The target was the MSMEG_0570 family nitrogen starvation response protein from Cyanophyceae.

Target sequence: MPAVTFDIVWPDGSQDQFYSPSTVVHDYFQVGQGYALADFVHRSQTALTLASKRVEQRYGSPCSLALRQLQRVEQKASTFMDQPNAQVTILANDH

Starting nanobody (VHH) sequence: QLQLVESGGGLVQAGGSLRLSCTASGRSNYMGWFRQGPGKEREFVALISRKDGTTYYADSVKGRFTISRDNAKNTLYLQMNSLKSEDTAVYYCAALTFDSSTGERYTYWGKGTRVTVSS

Folding the sequences together gives this model.
Amino acid sequence: MPAVTFDIVWPDGSQDQFYSPSTVVHDYFQVGQGYALADFVHRSQTALTLASKRVEQRYGSPCSLALRQLQRVEQKASTFMDQPNAQVTILANDH
Amino acid sequence: QLQLVESGGGLVQAGGSLRLSCTASGRSNYMGWFRQGPGKEREFVALISRKDGTTYYADSVKGRFTISRDNAKNTLYLQMNSLKSEDTAVYYCAALTFDSSTGERYTYWGKGTRVTVSS
């Protein structure tokens, strides 16, 4: 399965790279779109859990990188929980 | 160190227009605008890609604000139309960089320019 990476910008302007071991993530995020923080977290949970399950079905164990990515998303998002209208923006990979 | 200098802020009536400028001392992968209203956290307004000119906007400003740049002058613009009292904020120019040799990402900030929209 081809791995996918894309850049994101958090509500405070900080940048991050989003990794998925499966192209299924393209069903959940569009390049150039902003997502409300809670929506971004929910989509991340769904997409990365599904990506990990696809790896497990094919190779016999869950994808630790997908689960680590999800953990990082949840940890970073928690720092913005008190900001109404917080938005995460999906960028093209520009490097 | 990349330096950013904003200008163009001021007092404007609701429904009016204002154009902000930002001059950068160097190049970056993206440039854009964030703003911080009274008693609020800094929030995203708009970004533009240096590579292909792709623009990104916060939902609250789509259709009213236009980001653009002049690469020869290393200058970023924000055209703000149909201004509302909710647009009152300090507007910060931002430059988003990626160091391909280290993989590090960094965001540089200007000192801000104040926009006040009176009703």

All structures and binding effects described here were computed rather than measured.

## Trial 1: Phe98→Gln + Thr107→Gln

Both mutations fell in CDR3, the binder's third binding loop (numbering is sequential along each chain). Phe98 rested against target His95, and Thr107 hydrogen-bonded to the backbone of target Gly13. The pair was predicted to disfavor binding, so the starting design remained the parent.

Gln98 hydrogen-bonded to target His95, while Gln107 only leaned on target Gly13 and Ser14. A flexible amide may have been a poor exchange for a ring or a well-placed hydroxyl.

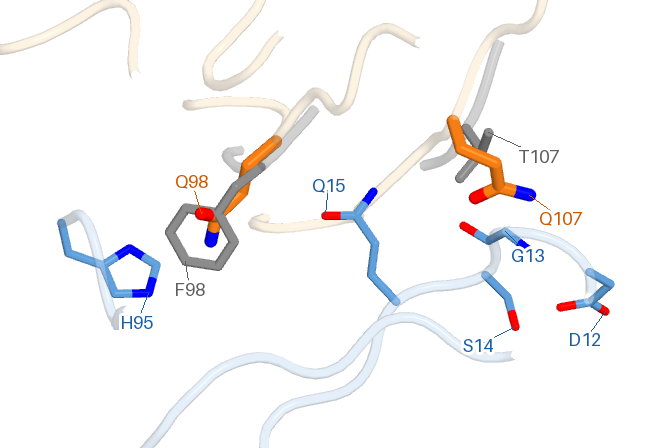
Phe98→Gln + Thr107→Gln, with old side chains gray, new ones orange, and target residues including Gly13 and His95 blue. Dashes in these pictures mark polar contacts in a single prediction; only those that persist from model to model count as bonds in the text.

## Trial 2: Asn29→Asp + Tyr56→Lys

Asn29 in CDR1 grazed target Asp94, while Tyr56, at the edge of CDR2, lay against target Gly32, Thr89 and Leu91. Under these mutations, the predicted interface became far weaker.

No reliable bound structure emerged. Lysine may have suited that uncharged patch poorly, or Asp29 may have repelled target Asp94.

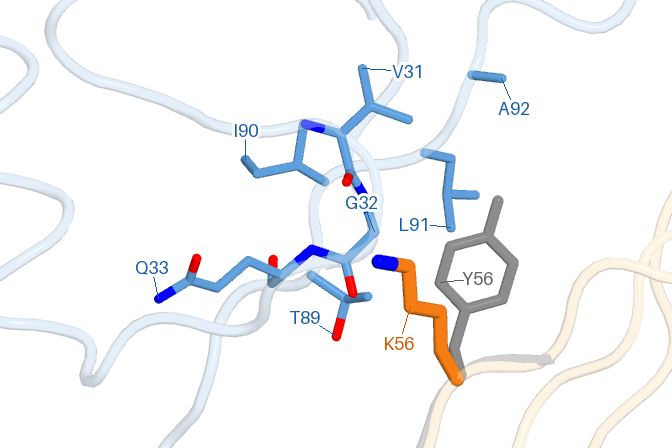
Tyr56→Lys laid onto the parent's pose, near target Gly32, Thr89 and Leu91.

## Trial 3: Tyr30→Phe + Arg105→Ser

Tyr30 in CDR1 touched target Leu91 and hydrogen-bonded to the target's Asp94 and Ala92 backbone. Arg105 in CDR3 formed a salt bridge with target Asp7 and touched target Gln15. When both were replaced, the modelled complex was weaker.

The packing survived, but the hydrogen bonds left with the hydroxyl and the salt bridge with the charge. Either loss could have been responsible.

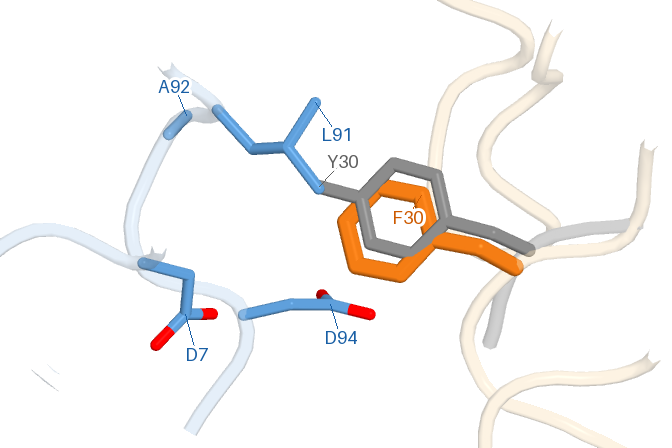
Tyr30→Phe beside target Leu91, Ala92 and Asp94.

## Trial 4: Tyr30→His + Lys51→Phe

Tyr30, with its two hydrogen bonds, now changed alongside CDR2's Lys51, which rested on target Asp94. These mutations rendered the binder about equally potent in the prediction, and the parent was kept.

His30 touched only target Leu91. Phe51 still met target Asp94, though binder Ser49 lost its bond there. Tyr30's hydrogen bonds thus seemed dispensable, pointing toward Arg105 in trial 3, unless Phe51 compensated here.

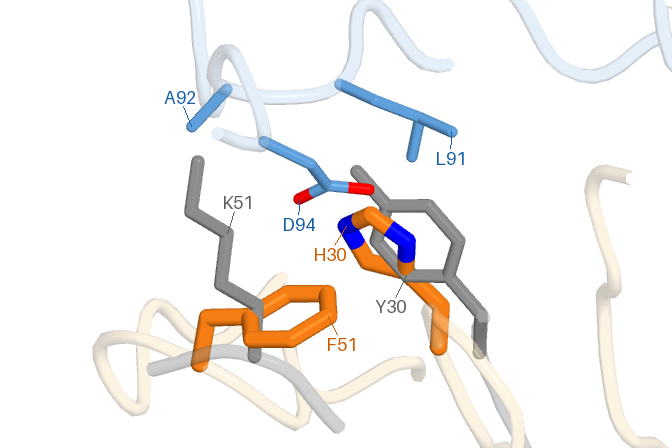
Tyr30→His + Lys51→Phe near target Leu91, Ala92 and Asp94.

## Trial 5: Tyr56→Phe + Leu96→Thr

Tyr56 covered target Gly32, Thr89 and Leu91, and Leu96 in CDR3 touched Gln15 on a target strand. For a binder taking on both mutations, the computed result was a large loss of binding.

The variant could not be placed with confidence. Even conservative-looking changes can matter: the missing hydroxyl at 56 or the shorter, more polar side chain at 96 might have been the cause.

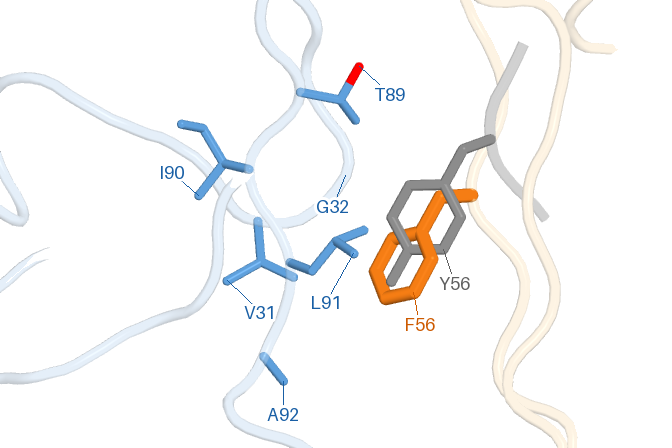
Tyr56→Phe beside target Gly32, Thr89 and Leu91.

## Trial 6: Tyr106→Asp + Thr107→Ala

In CDR3, the backbone of Tyr106 hydrogen-bonded to target Gln15, and Thr107 bonded to target Gly13. Once these mutations were in the sequence, predicted affinity was lower.

Asp106 preserved the backbone bond, but Ala107 had no hydroxyl to offer target Gly13. That loss, or the added charge, probably outweighed a new hydrogen bond from binder Asp59 to target Gln87.

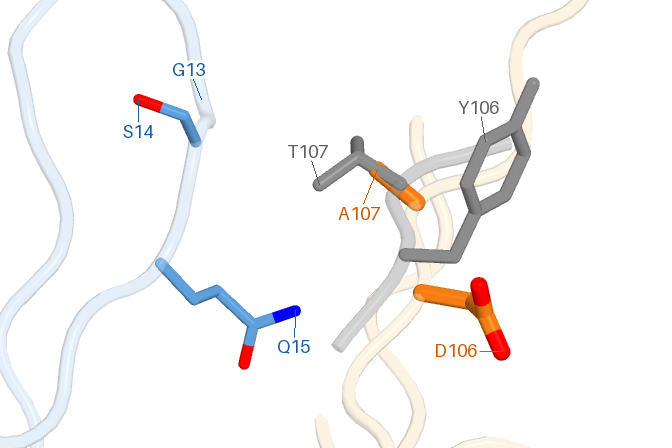
Tyr106→Asp + Thr107→Ala along target Gly13, Ser14 and Gln15.

## Trial 7: Ser49→Leu + Phe98→Tyr

Ser49 in CDR2 hydrogen-bonded to target Asp94, and Phe98 lay against target His95. Together, the mutations were predicted to strongly disfavor binding.

There was no dependable complex to inspect. Leucine would have put a greasy group beside a carboxylate, a plausible penalty, although the added hydroxyl at 98 could also have interfered.

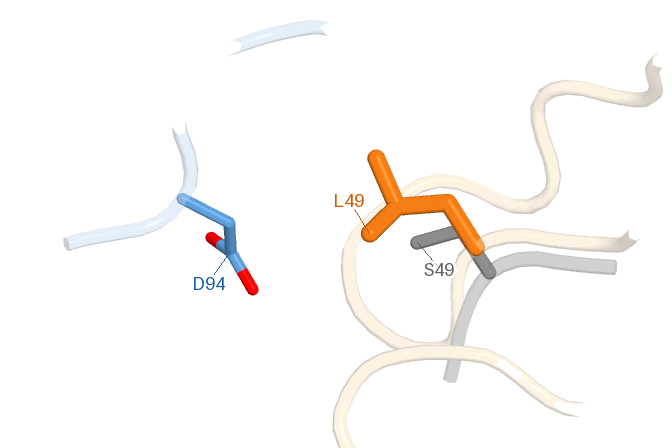
Ser49→Leu next to target Asp94.

## Trial 8: Asn29→Ser + Leu96→Tyr

Asn29 scarcely reached target Asp94, and Leu96 touched only target Gln15. Under these mutations, the modelled interface became stronger, and the variant became the parent.

Ser29 made no lasting contact, whereas Tyr96 spread across target Val9, Gly13 and Gln15 and hydrogen-bonded to that glycine's backbone. Binder Arg42 gained a bond to the target's Asp12 backbone, while binder Tyr106 and Thr107 lost their hydrogen bonds. A broad ring with a polar tip plausibly suited these target strands, though neither mutation was tested alone.

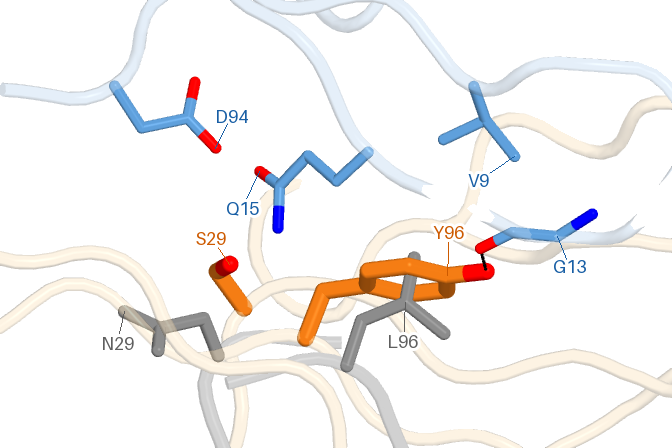
Asn29→Ser + Leu96→Tyr with target Val9, Gly13, Gln15 and Asp94.

## Trial 9: Asp99→Arg + Arg105→Pro

Asp99 in CDR3 had no regular partner. Arg105 now paired with target Asp7, touched target Gln15 and Gln17, and hydrogen-bonded to target His95. With both mutations introduced, the predicted complex was far weaker.

No convincing arrangement was found. Proline cannot form a salt bridge and restricts the backbone, so it may have both removed an anchor and bent the loop. Arg99's share was unknown.

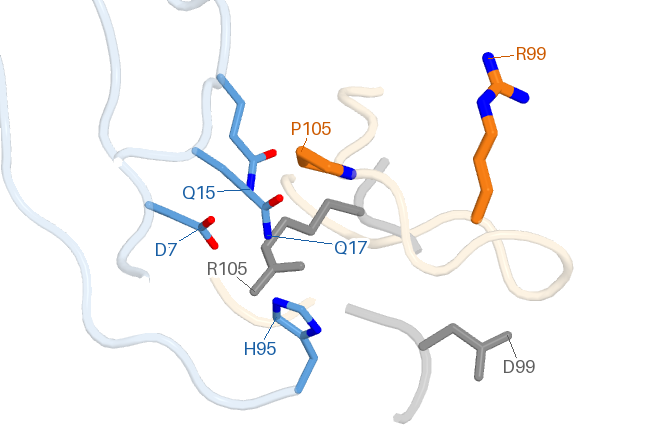
Asp99→Arg + Arg105→Pro with target Asp7, Gln15, Gln17 and His95.

## Trial 10: Leu47→Gln + Tyr96→Arg

Leu47, just before CDR2, touched target Thr89, and Tyr96 spanned target Val9, Gly13 and Gln15. The mutations rendered the binder far less potent in the prediction.

Its position on the target was uncertain. Both replacements were flexible and strongly polar, so lost hydrophobic packing was a reasonable suspect.

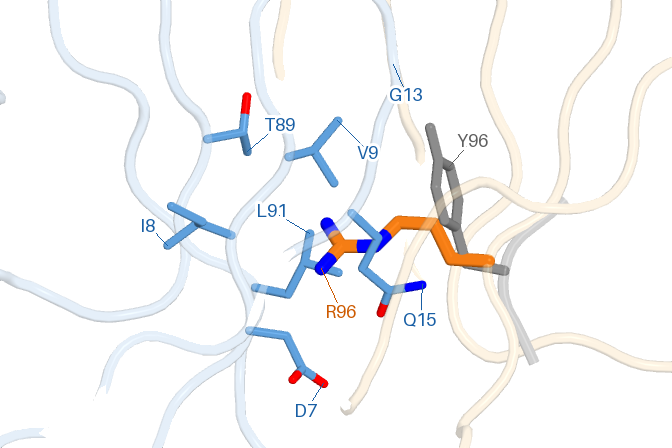
Tyr96→Arg laid onto the parent's pose, near target Val9, Gly13 and Gln15.

## Trial 11: Tyr96→Met + Tyr106→Leu

Tyr96 supplied packing and a hydrogen bond to target Gly13, while Tyr106 only brushed target Gln15. The expected result of taking on both mutations was a loss of binding.

Met96 still touched target Val9 and Gln15 but missed the glycine, and binder Arg42 lost its bond. Leu106 and Thr107 recovered the binder's original hydrogen bonds, which apparently could not make up for the tyrosine's ring and hydroxyl at 96.

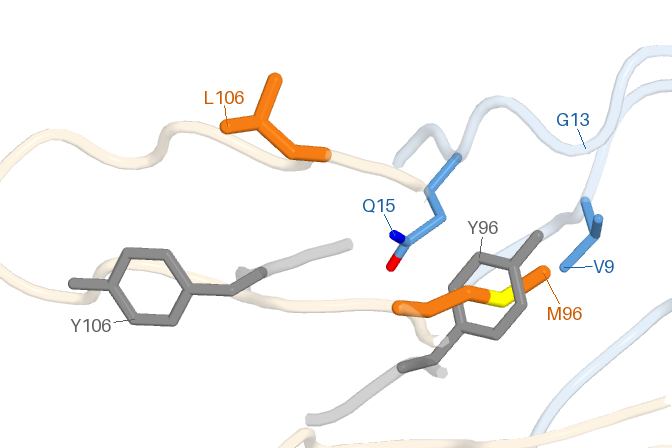
Tyr96→Met + Tyr106→Leu beside target Val9, Gly13 and Gln15.

## Trial 12: Tyr96→Arg + Tyr106→Met

The same two tyrosines changed, one spread over target Val9, Gly13 and Gln15, the other hardly engaged. With these mutations in place, computed affinity was far lower.

No trustworthy contacts could be read. Arg96 had now fared badly with two different partners, suggesting that a charge near target Val9 was unwelcome.

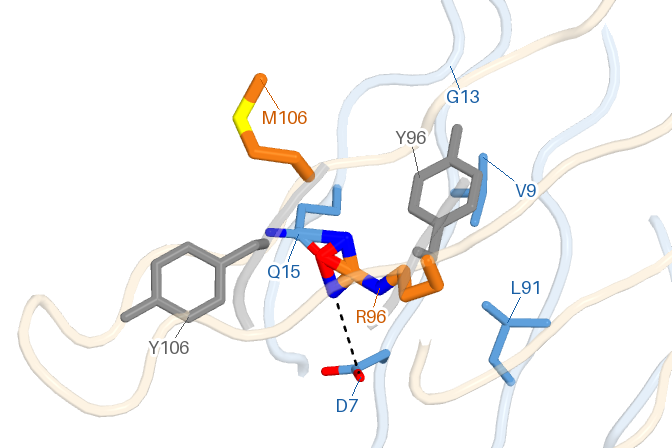
Tyr96→Arg + Tyr106→Met near target Val9, Gly13 and Gln15.

## Trial 13: Tyr96→Ser + Phe98→Gly

Tyr96 covered the patch around target Val9, and Phe98 met target His95. Removing both rings from CDR3 was predicted to disfavor binding heavily.

The binder found no clear place to sit. Serine offered a hydroxyl but probably lacked tyrosine's reach, while glycine gave up side-chain packing and may have loosened the loop.

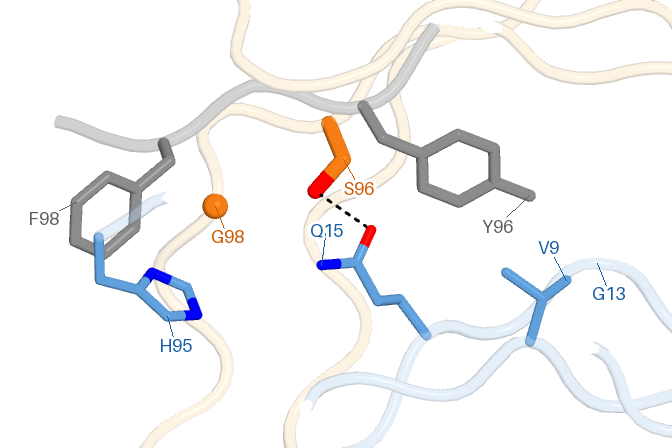
Tyr96→Ser + Phe98→Gly with target Val9, Gly13, Gln15 and His95.

## Trial 14: Ser49→Lys + Gly103→Ser

In this parent, Ser49 only skimmed target Asp94, and Gly103 in CDR3 had no consistent contact. Under these mutations, the predicted interface became stronger, and both were carried into a new parent.

Lys49 formed a salt bridge with target Asp94, while Ser103 stayed unengaged. Binder Phe44, Phe98 and Ser100 gained contacts with target Gln87, Asn93 and His95, respectively, and binder Arg105 left target Gln15. Lysine's length and positive charge offered the likeliest explanation, though Ser103 could have helped shape the loop.

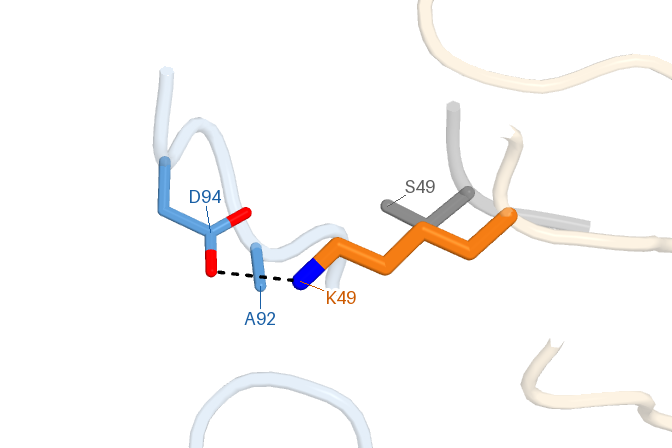
Ser49→Lys beside target Ala92 and Asp94.

## Trial 15: Glu104→Thr + Arg105→Pro

Glu104 in CDR3 had no stable partner, whereas Arg105 bridged to target Asp7 and lay against target Gln17. When the mutations were introduced, the modelled complex was much weaker.

Its geometry was unresolved. Proline was the change shared with trial 9, which strengthened the suspicion that position 105 was responsible.

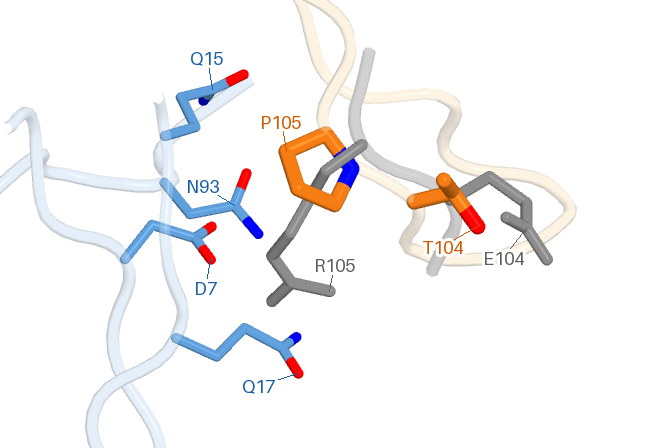
Glu104→Thr + Arg105→Pro near target Asp7, Gln15 and Gln17.

## Trial 16: Phe98→Leu + Arg105→Ala

Phe98 touched target Asn93 and His95, and Arg105 held target Asp7 and Gln17. Taking on both mutations brought a large predicted loss of binding.

Leu98 kept only target Asn93, and Ala105 hardly reached target Asp7. Binder Lys49 also lost its salt bridge, and binder Ser100 its contact. With no proline involved, the result suggested that the side chains themselves mattered, perhaps partly by holding other residues in place.

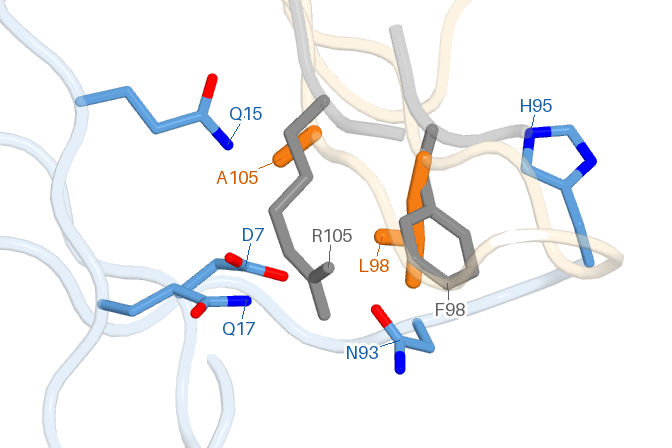
Phe98→Leu + Arg105→Ala with target Asp7, Gln17, Asn93 and His95.

## Trial 17: Arg105→Pro + Thr107→Ala

Arg105 paired with target Asp7, and Thr107 now hydrogen-bonded to target Gln15. Once both were replaced, expected affinity was far lower.

As with the earlier Pro105 variants, no credible binding mode appeared. Removing two polar anchors may have freed this stretch of CDR3 from the target's strands.

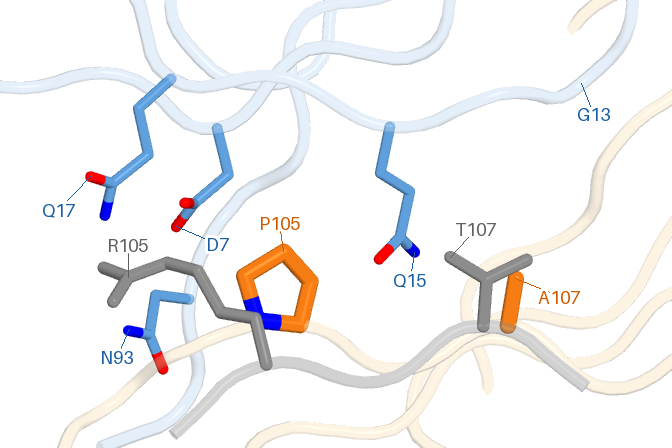
Arg105→Pro + Thr107→Ala near target Asp7, Gly13, Gln15 and Gln17.

## Trial 18: Lys49→Ser + Thr107→Ala

Lys49 bridged to target Asp94, and Thr107 bonded to target Gln15. This pair was computed to strongly disfavor binding, and the parent was kept.

Neither new residue held a contact, and binder Ser100 slipped off target His95. The result fit a role for the lysine's charge, but every Ala107 variant had also fallen behind, so both losses may have counted.

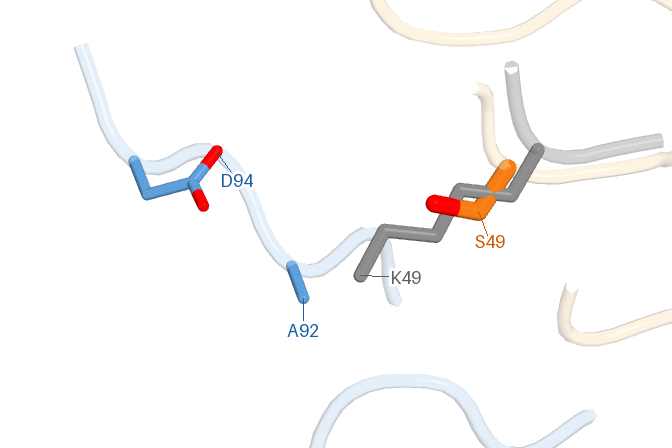
Lys49→Ser beside target Ala92 and Asp94.

## The design and its lessons

The best design came from trial 14 and carried Asn29→Ser + Ser49→Lys + Leu96→Tyr + Gly103→Ser. It was predicted to bind far better than the start, with moderate confidence in its modelled interface.

Final sequence: QLQLVESGGGLVQAGGSLRLSCTASGRSSYMGWFRQGPGKEREFVALIKRKDGTTYYADSVKGRFTISRDNAKNTLYLQMNSLKSEDTAVYYCAAYTFDSSTSERYTYWGKGTRVTVSS

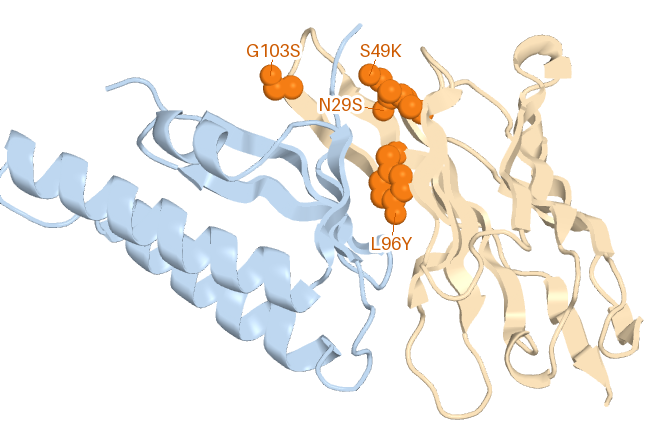
The final complex, with the target pale blue, the binder pale orange, and side chains differing from the start as orange spheres.

The predictions favored a binder that met two target acids with long, positive side chains: Lys49 for target Asp94 and Arg105 for target Asp7. They also favored aromatic rings, with Tyr96 over target Val9 and Gln15 and bonded to target Gly13, Phe98 against target Asn93 and His95, and Tyr56 on target Gly32 and Thr89. A small hydroxyl-bearing residue seemed to suit binder position 107, while position 30 appeared more forgiving.

Predicted binding suffered in variants with proline or a small residue at binder position 105, leucine at 49, glutamine at 47, alanine or glutamine at 107, or any tested replacement for Tyr56, Tyr96 or Phe98. Because the mutations always came in pairs, each of these preferences remained an inference.